Target, a bacterial plasmid stabilization protein: MARIYWTSEASGQLAELDGRSQQAIRRRVDILADSPYAGVALKRDWEGFRKLSAAPLPWVIIYTVRDPETVIIGYLRHARSRWESR

Starting binder, a nanobody: QVQLVESGGGLVQAGGSLRLSCAASGISRKAFWFAWYRQDPGKQRALVARILDELYDIYDDSVKGRFTISRDNAKNTVHLQMNSLKPEDTAVYYCNAFNPSGDARYWGQGTQVTVSS

This is the structural model for those sequences.
């Protein structure tokens, strides 16, 4: 079971969201404790990171697996923003 | 305007050490992650180390235990301490600043590291 750490950037973003969104994102992030690789691996400028959708909310969790017991939540993105580089 | 300026490269014997520095100007510290990349002739740049904030560093397996990335947010500087250097560490090293929003990324000019046997 992996421990989940939040960067200051990600924590600040979460704190700016409404309580319903915060709860939904936290529930999705908790899946990573048992399944750190559940998100989709990212490429190019995001190599080394993974994304996990917080559906049904339009939020994407950008995270990395530092080791099998350590997950770091790096950033939160709105699903409609252009953030992933080709 | 964001600018990254590397320094600290040079020639060193195998087993030696170097400390690379990257001075960042015009940067909002809360919006950027920093990394060091290396480039070998004829190849694409490859990630060496990345730092998300002061606490979360990530390394390519080939440098774990030998290299340490760090950042000083007050000075907007990033460092790569390179210990136990090997000839295969010879490359041009680039500082990279990456906005996790995906809007902006910046590269320094590069600094040559040459490790002689």
């Amino acid at each position: 079971m992996a421990r989940i750490y939040w960067t200051s950037e990600a924590s600040g973003q979460l704190a700016e969201l409404d309580g319903r969104s915060q709860q939904a994102i936290r529930r999705r992030v908790d899946i990573l404790a048992d399944s750190p690789y559940a998100g989709v691996a990212l490429k190019r400028d995001w190599e080394g990171f993974r994304k996990l959708s917080a559906a049904p909310l339009p939020w994407v969790i950008i995270y990395t697996v530092r080791d099998p017991e350590t997950v770091i939540i790096g950033y939160l993105r709105h699903a409609r923003s252009r953030w992933e580089s080709r | 305007q964001v600018q990254l300026v590397e320094s600290g490269g040079g020639l060193v014997q195998a087993g030696g050490s170097l400390r690379l520095s990257c001075a960042a100007s015009g940067i909002s510290r809360k919006a950027f992650w920093f990394a060091w990349y290396r480039q070998d002739p004829g190849k694409q740049r490859a990630l060496v180390a990345r730092i998300l904030d002061e606490l979360y560093d990530i390394y390519d397996d080939s440098v774990k235990g030998r290299f340490t990335i760090s950042r000083d947010n007050a000075k907007n500087t990033v460092h790569l301490q390179m210990n136990s250097l090997k000839p295969e560490d010879t490359a041009v090293y680039y500082c990279n600043a990456f906005n996790p929003s995906g809007d902006a990324r910046y590269w320094g000019q590069g600094t040559q590291v040459t490790v002689s046997s």

The site on the target spans strand residues Y5, W6, F49, T64, R66, I72, G74, Y75 and R77, loop residues T7 and R44 to G48, and helical S8 and E9. Numbering runs sequentially along each chain, with no antibody scheme. All structures and binding changes here are computed by a model, and none is measured. Each mutant is built on the best design so far, called the reference, and compared with it.

The first mutant is R105S, in CDR3, where the arginine lies against target D45 and forms a salt bridge. The score is essentially unchanged, so the starting design remains the reference. Serine still touches D45 and hydrogen-bonds to it, which suggests a neutral donor can replace the charge.

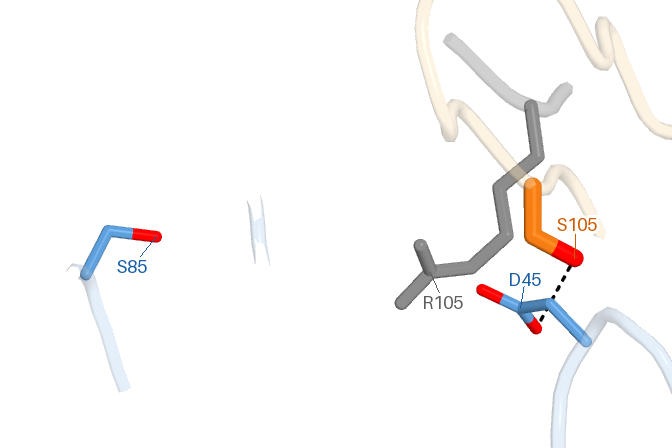
R105S near target D45 and S85, with the old side chain gray, the new one orange and target residues blue. These views use one predicted model apiece and draw its polar contacts as dashes; the text goes by what most predictions agree on, which may be fewer bonds.

D103G removes a CDR3 aspartate that only grazes target R82. The modelled interface holds level, and the edit is not kept. Glycine just brushes target D45 and W46, so one marginal contact seems to replace another.

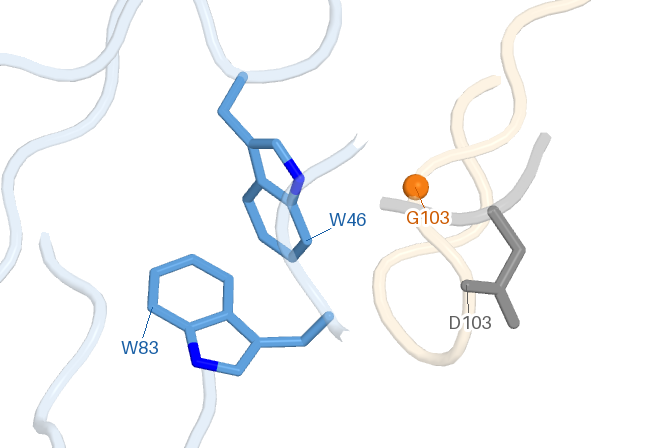
D103G near target W46 and W83, with the old binder laid onto the new pose.

P100R and S101R come together in CDR3. The proline rests on target W46 and Y75, and the serine hydrogen-bonds through backbone to target R77. The pair is computed to be strongly unfavorable and is dropped. The model cannot place the binder reliably. Two long cations near R77 could crowd or repel, but neither can be blamed individually.

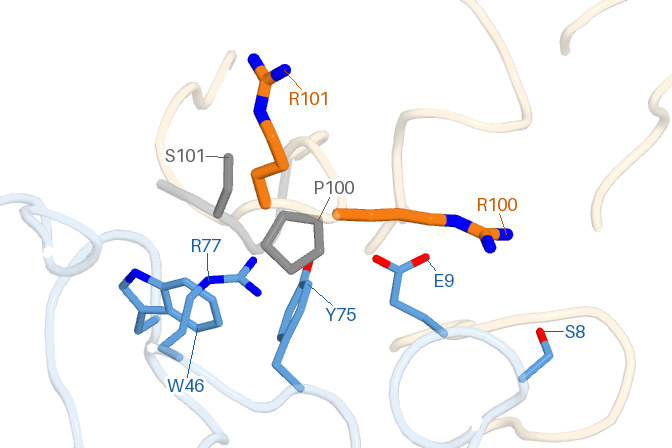
P100R and S101R with target S8, E9, W46, Y75 and R77.

P100A takes away the proline ring that meets target W46 and Y75. This mutant is inferior by the score. Alanine touches both aromatics and adds a backbone hydrogen bond to target R77, so the contacts do not explain the loss. Proline may help by stiffening the loop, and it stays.

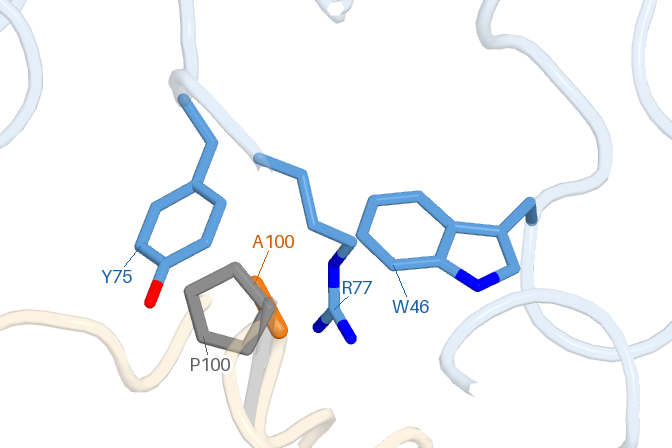
P100A with target W46, Y75 and R77.

Next, Y56F is combined with R105S. In CDR2, Y56 lies across target Y5, W6, T7 and I72, while R105 pairs with target D45. The modelled interface improves, and this becomes the reference. F56 keeps the tyrosine's partners, S105 hydrogen-bonds to D45, and binder D103 now meets target W83. Since R105S alone was neutral, Y56F is the likely source, perhaps because this largely nonpolar patch has no use for a hydroxyl.

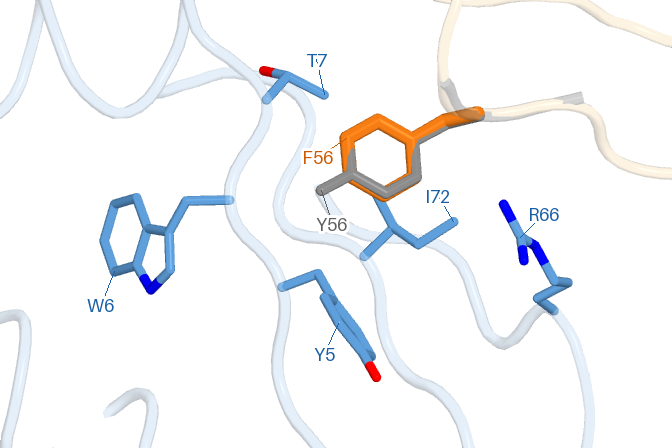
Y56F with target Y5, W6, T7, R66 and I72.

P100G strips the side chain from a residue that contacts target W46 and Y75 and, in this reference, makes a backbone hydrogen bond to target R77. The modelled interface deteriorates sharply, so proline is retained. Glycine offers only a backbone hydrogen bond to Y75, and binder D103 loses its bond to W46. Lost packing and a looser loop would fit the milder penalty for alanine.

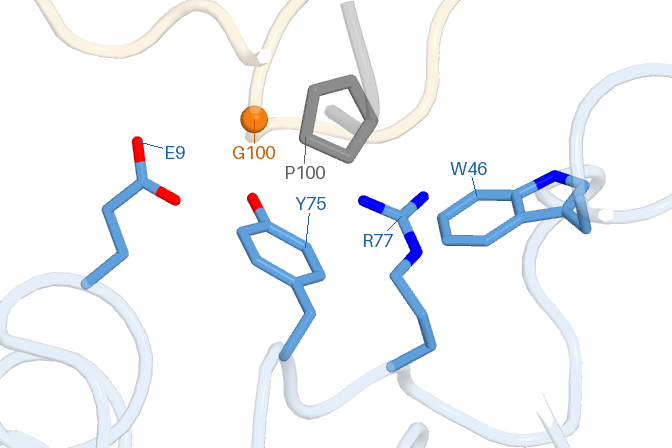
P100G with target E9, W46, Y75 and R77.

F98L changes a CDR3 ring lying against target D45 and W46. It is computed to be favorable and is carried forward. Leucine keeps both partners, while binder framework residue Y37 gains hydrogen bonds to the backbone of target R44 and D45 and packs against target E47. Binder W33, P100 and D103 give up contacts with W46. The smaller side chain plausibly lets this target loop settle against the framework.

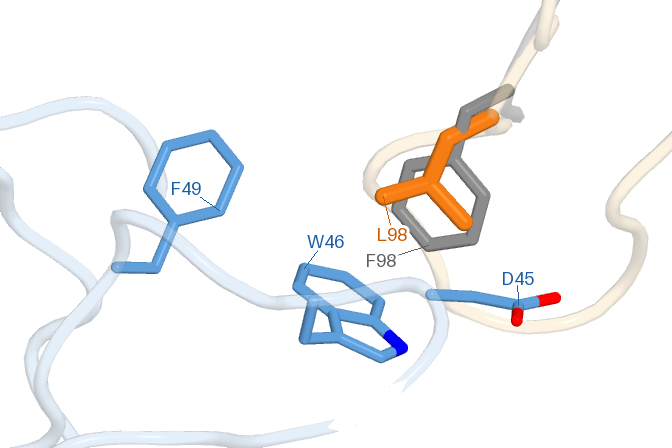
F98L with target D45, W46 and F49.

D53F arrives with S105A. D53, in CDR2, now only skims target T7 and S8, and S105 hydrogen-bonds to target D45. The mutant is far inferior by the score and is discarded. The binder adopts another pose, with F53 against target T7, F49, I72 and G74 and A105 making no lasting contact. The new ring may compete for surface that other binder residues occupied, though losing the serine could matter too.

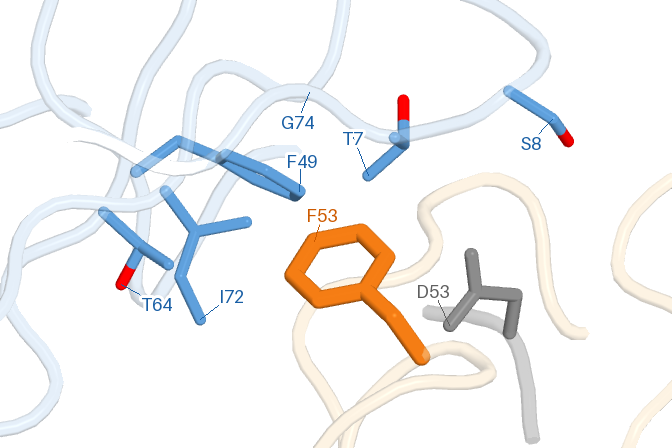
D53F with target T7, S8, F49, T64, I72 and G74.

F56H swaps the ring that covers target Y5, T7 and I72. The edit is computed to be unfavorable, leaving phenylalanine in place. Histidine reaches only I72, probably because it is too small and polar to cover the patch.

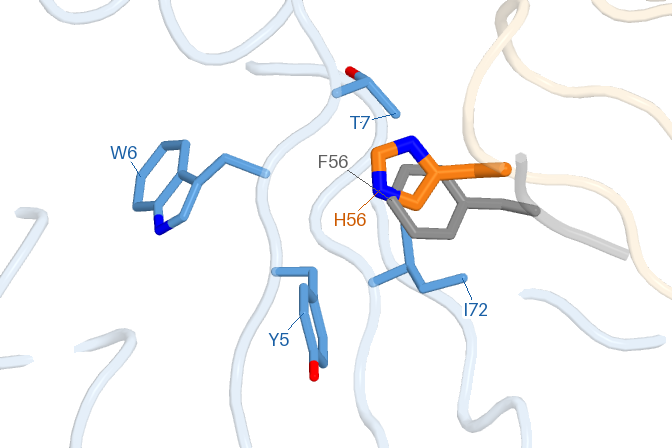
F56H with target Y5, W6, T7 and I72.

S105G deletes the side chain that touches and hydrogen-bonds to target D45. Here the modelled interface deteriorates, and the reference stands. Glycine bonds to D45 through its backbone, but binder Y37 loses its hold on target R44, D45 and E47. A side chain at 105 may help position that loop.

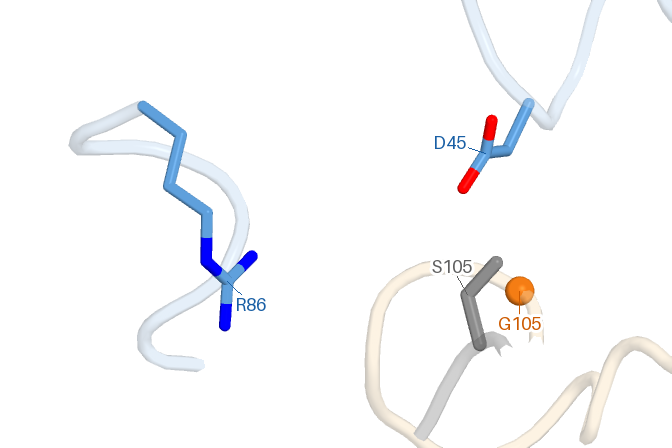
S105G with target D45 and R86.

W33F alters the CDR1 residue seated on target F49, G74 and Y75. The mutant is superior by the score and takes over as the reference. Phenylalanine keeps those partners, and binder L52, D53 and L98 gain packing on target T64, T7 and F49 respectively, although binder S101 loses its bond to target R77. A smaller ring seems to let its neighbors close in.

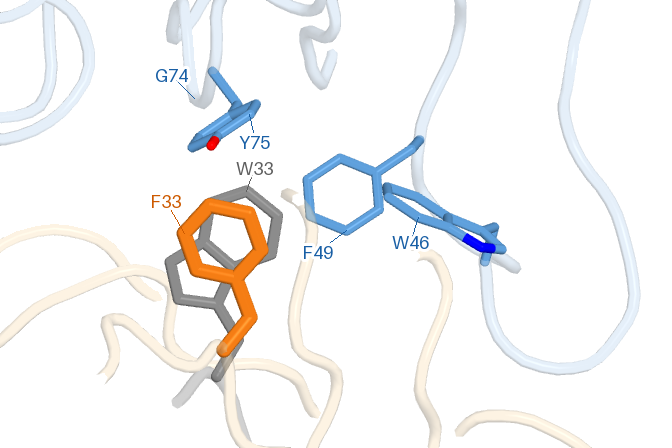
W33F with target W46, F49, G74 and Y75.

F56L is paired with S105R, changing the ring on target Y5, T7 and I72 and the serine bonded to target D45. Together they are computed to be highly unfavorable, and neither is kept. Leucine touches the same residues and arginine restores the salt bridge, but binder Y37 and L47 lose their hydrogen bonds to the target's R44 to E47 loop. The earlier tie between arginine and serine casts suspicion on leucine, but the background has changed since, so the cause is uncertain.

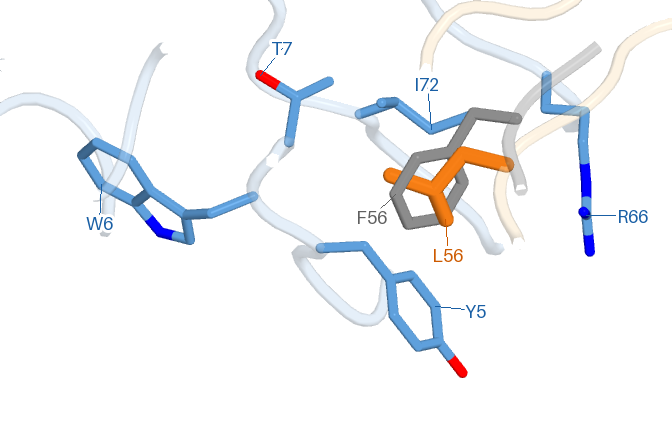
F56L with target Y5, W6, T7, R66 and I72.

D57L replaces a CDR2 aspartate that holds target R66 through a salt bridge and a backbone hydrogen bond. By the score it is inferior, so aspartate stays. Leucine hardly reaches R66, and binder Y37 and L47 again lose their hydrogen bonds. The charge pair probably helps anchor the whole pose.

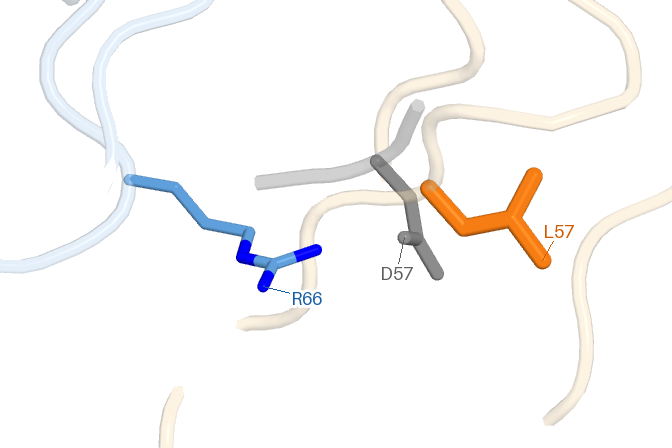
D57L with target R66.

L98W puts a bulkier residue where leucine now contacts target W46 and F49. The modelled interface deteriorates severely, and the edit is dropped. No dependable pose emerges, which is consistent with a space too tight for an indole.

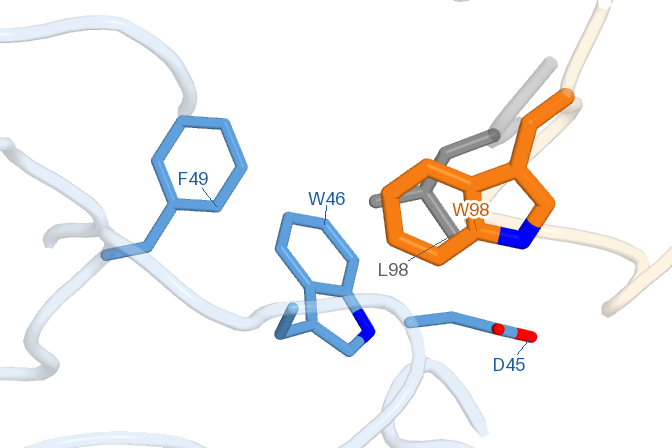
L98W with target D45, W46 and F49.

L52K and D103Y are made together. L52, in CDR2, sits on target T7, F49 and T64, and D103 by now forms a salt bridge with target R77. The result is much inferior by the score and is set aside. Lysine ends up only loosely near target S8 and E9, tyrosine lies on target S81 and W83, and binder F56 leaves target Y5. A charge on a nonpolar contact is a plausible culprit, but the edits are not separated.

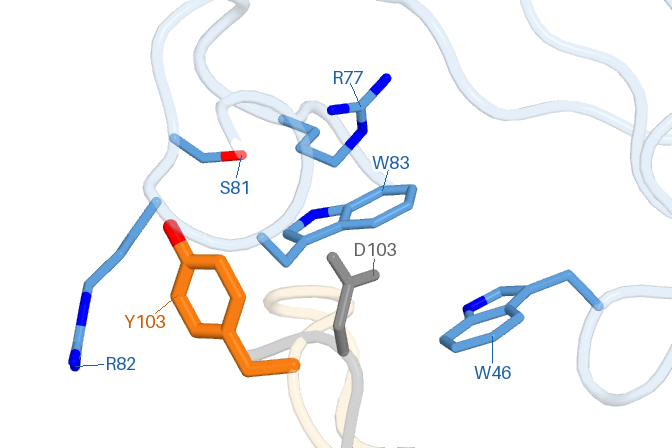
D103Y with target W46, R77, S81, R82 and W83.

L98F returns the original ring to the spot beside target W46 and F49. This is computed to be very unfavorable, so leucine remains. Phenylalanine contacts target D45 and W46, while binder F33 loses target G74 and binder Y37 loses its hydrogen bonds to the target backbone. As with tryptophan, bulk is the likely problem.

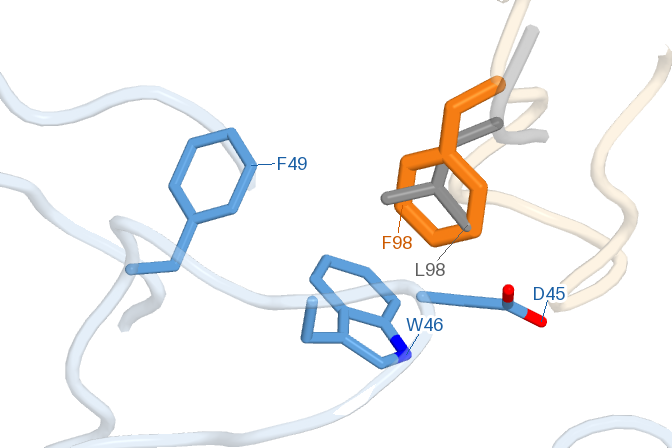
L98F with target D45, W46 and F49.

E54A comes with D103G. E54, in CDR2, has no persistent target contact, and D103 pairs with target R77. The modelled interface is about as good as before, and the reference is unchanged. Alanine also stays out of contact, and glycine only grazes target W46, W83 and R86. The R77 salt bridge looks dispensable.

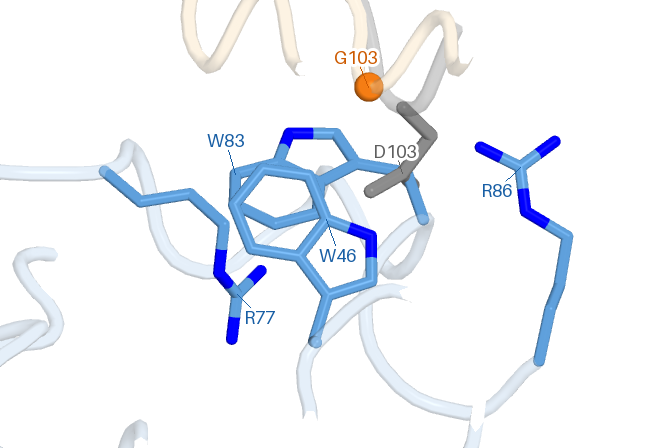
D103G with target W46, R77, W83 and R86.

The best design overall carries W33F, Y56F, F98L and R105S. It is far superior to the start by the score, and its interface is predicted with confidence.

Final sequence: QVQLVESGGGLVQAGGSLRLSCAASGISRKAFFFAWYRQDPGKQRALVARILDELFDIYDDSVKGRFTISRDNAKNTVHLQMNSLKPEDTAVYYCNALNPSGDASYWGQGTQVTVSS

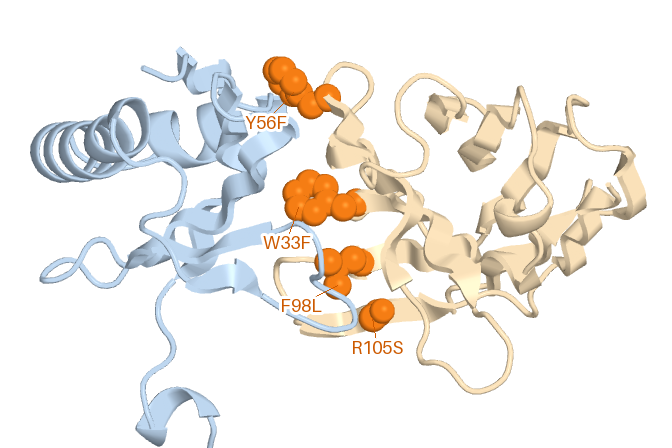
The final complex, with the target pale blue, the binder pale orange and side chains that differ from the start as orange spheres.

For this target, the predictions favor closely fitted nonpolar side chains over the largest ones. On the binder, that means phenylalanine at 33 against target F49, G74 and Y75, phenylalanine at 56 across target Y5, T7 and I72, leucine at 98 against target W46 and F49, and proline at 100 on target W46 and Y75. Leucine at 52 adds to the packing, though it was never changed alone.

Around that core, the predictions favor aspartate at 57 for target R66, a hydrogen-bonding side chain such as serine at 105 for target D45, and room for binder Y37 to reach the backbone of target R44 and D45. Binder positions 54 and 103 appear to tolerate small residues. The things to avoid are aromatics at 98, histidine at 56, alanine or glycine at 100, glycine at 105 and leucine at 57. Arginines at 100 and 101, F53, K52, Y103, L56 and A105 also call for caution, although they were tested only in pairs.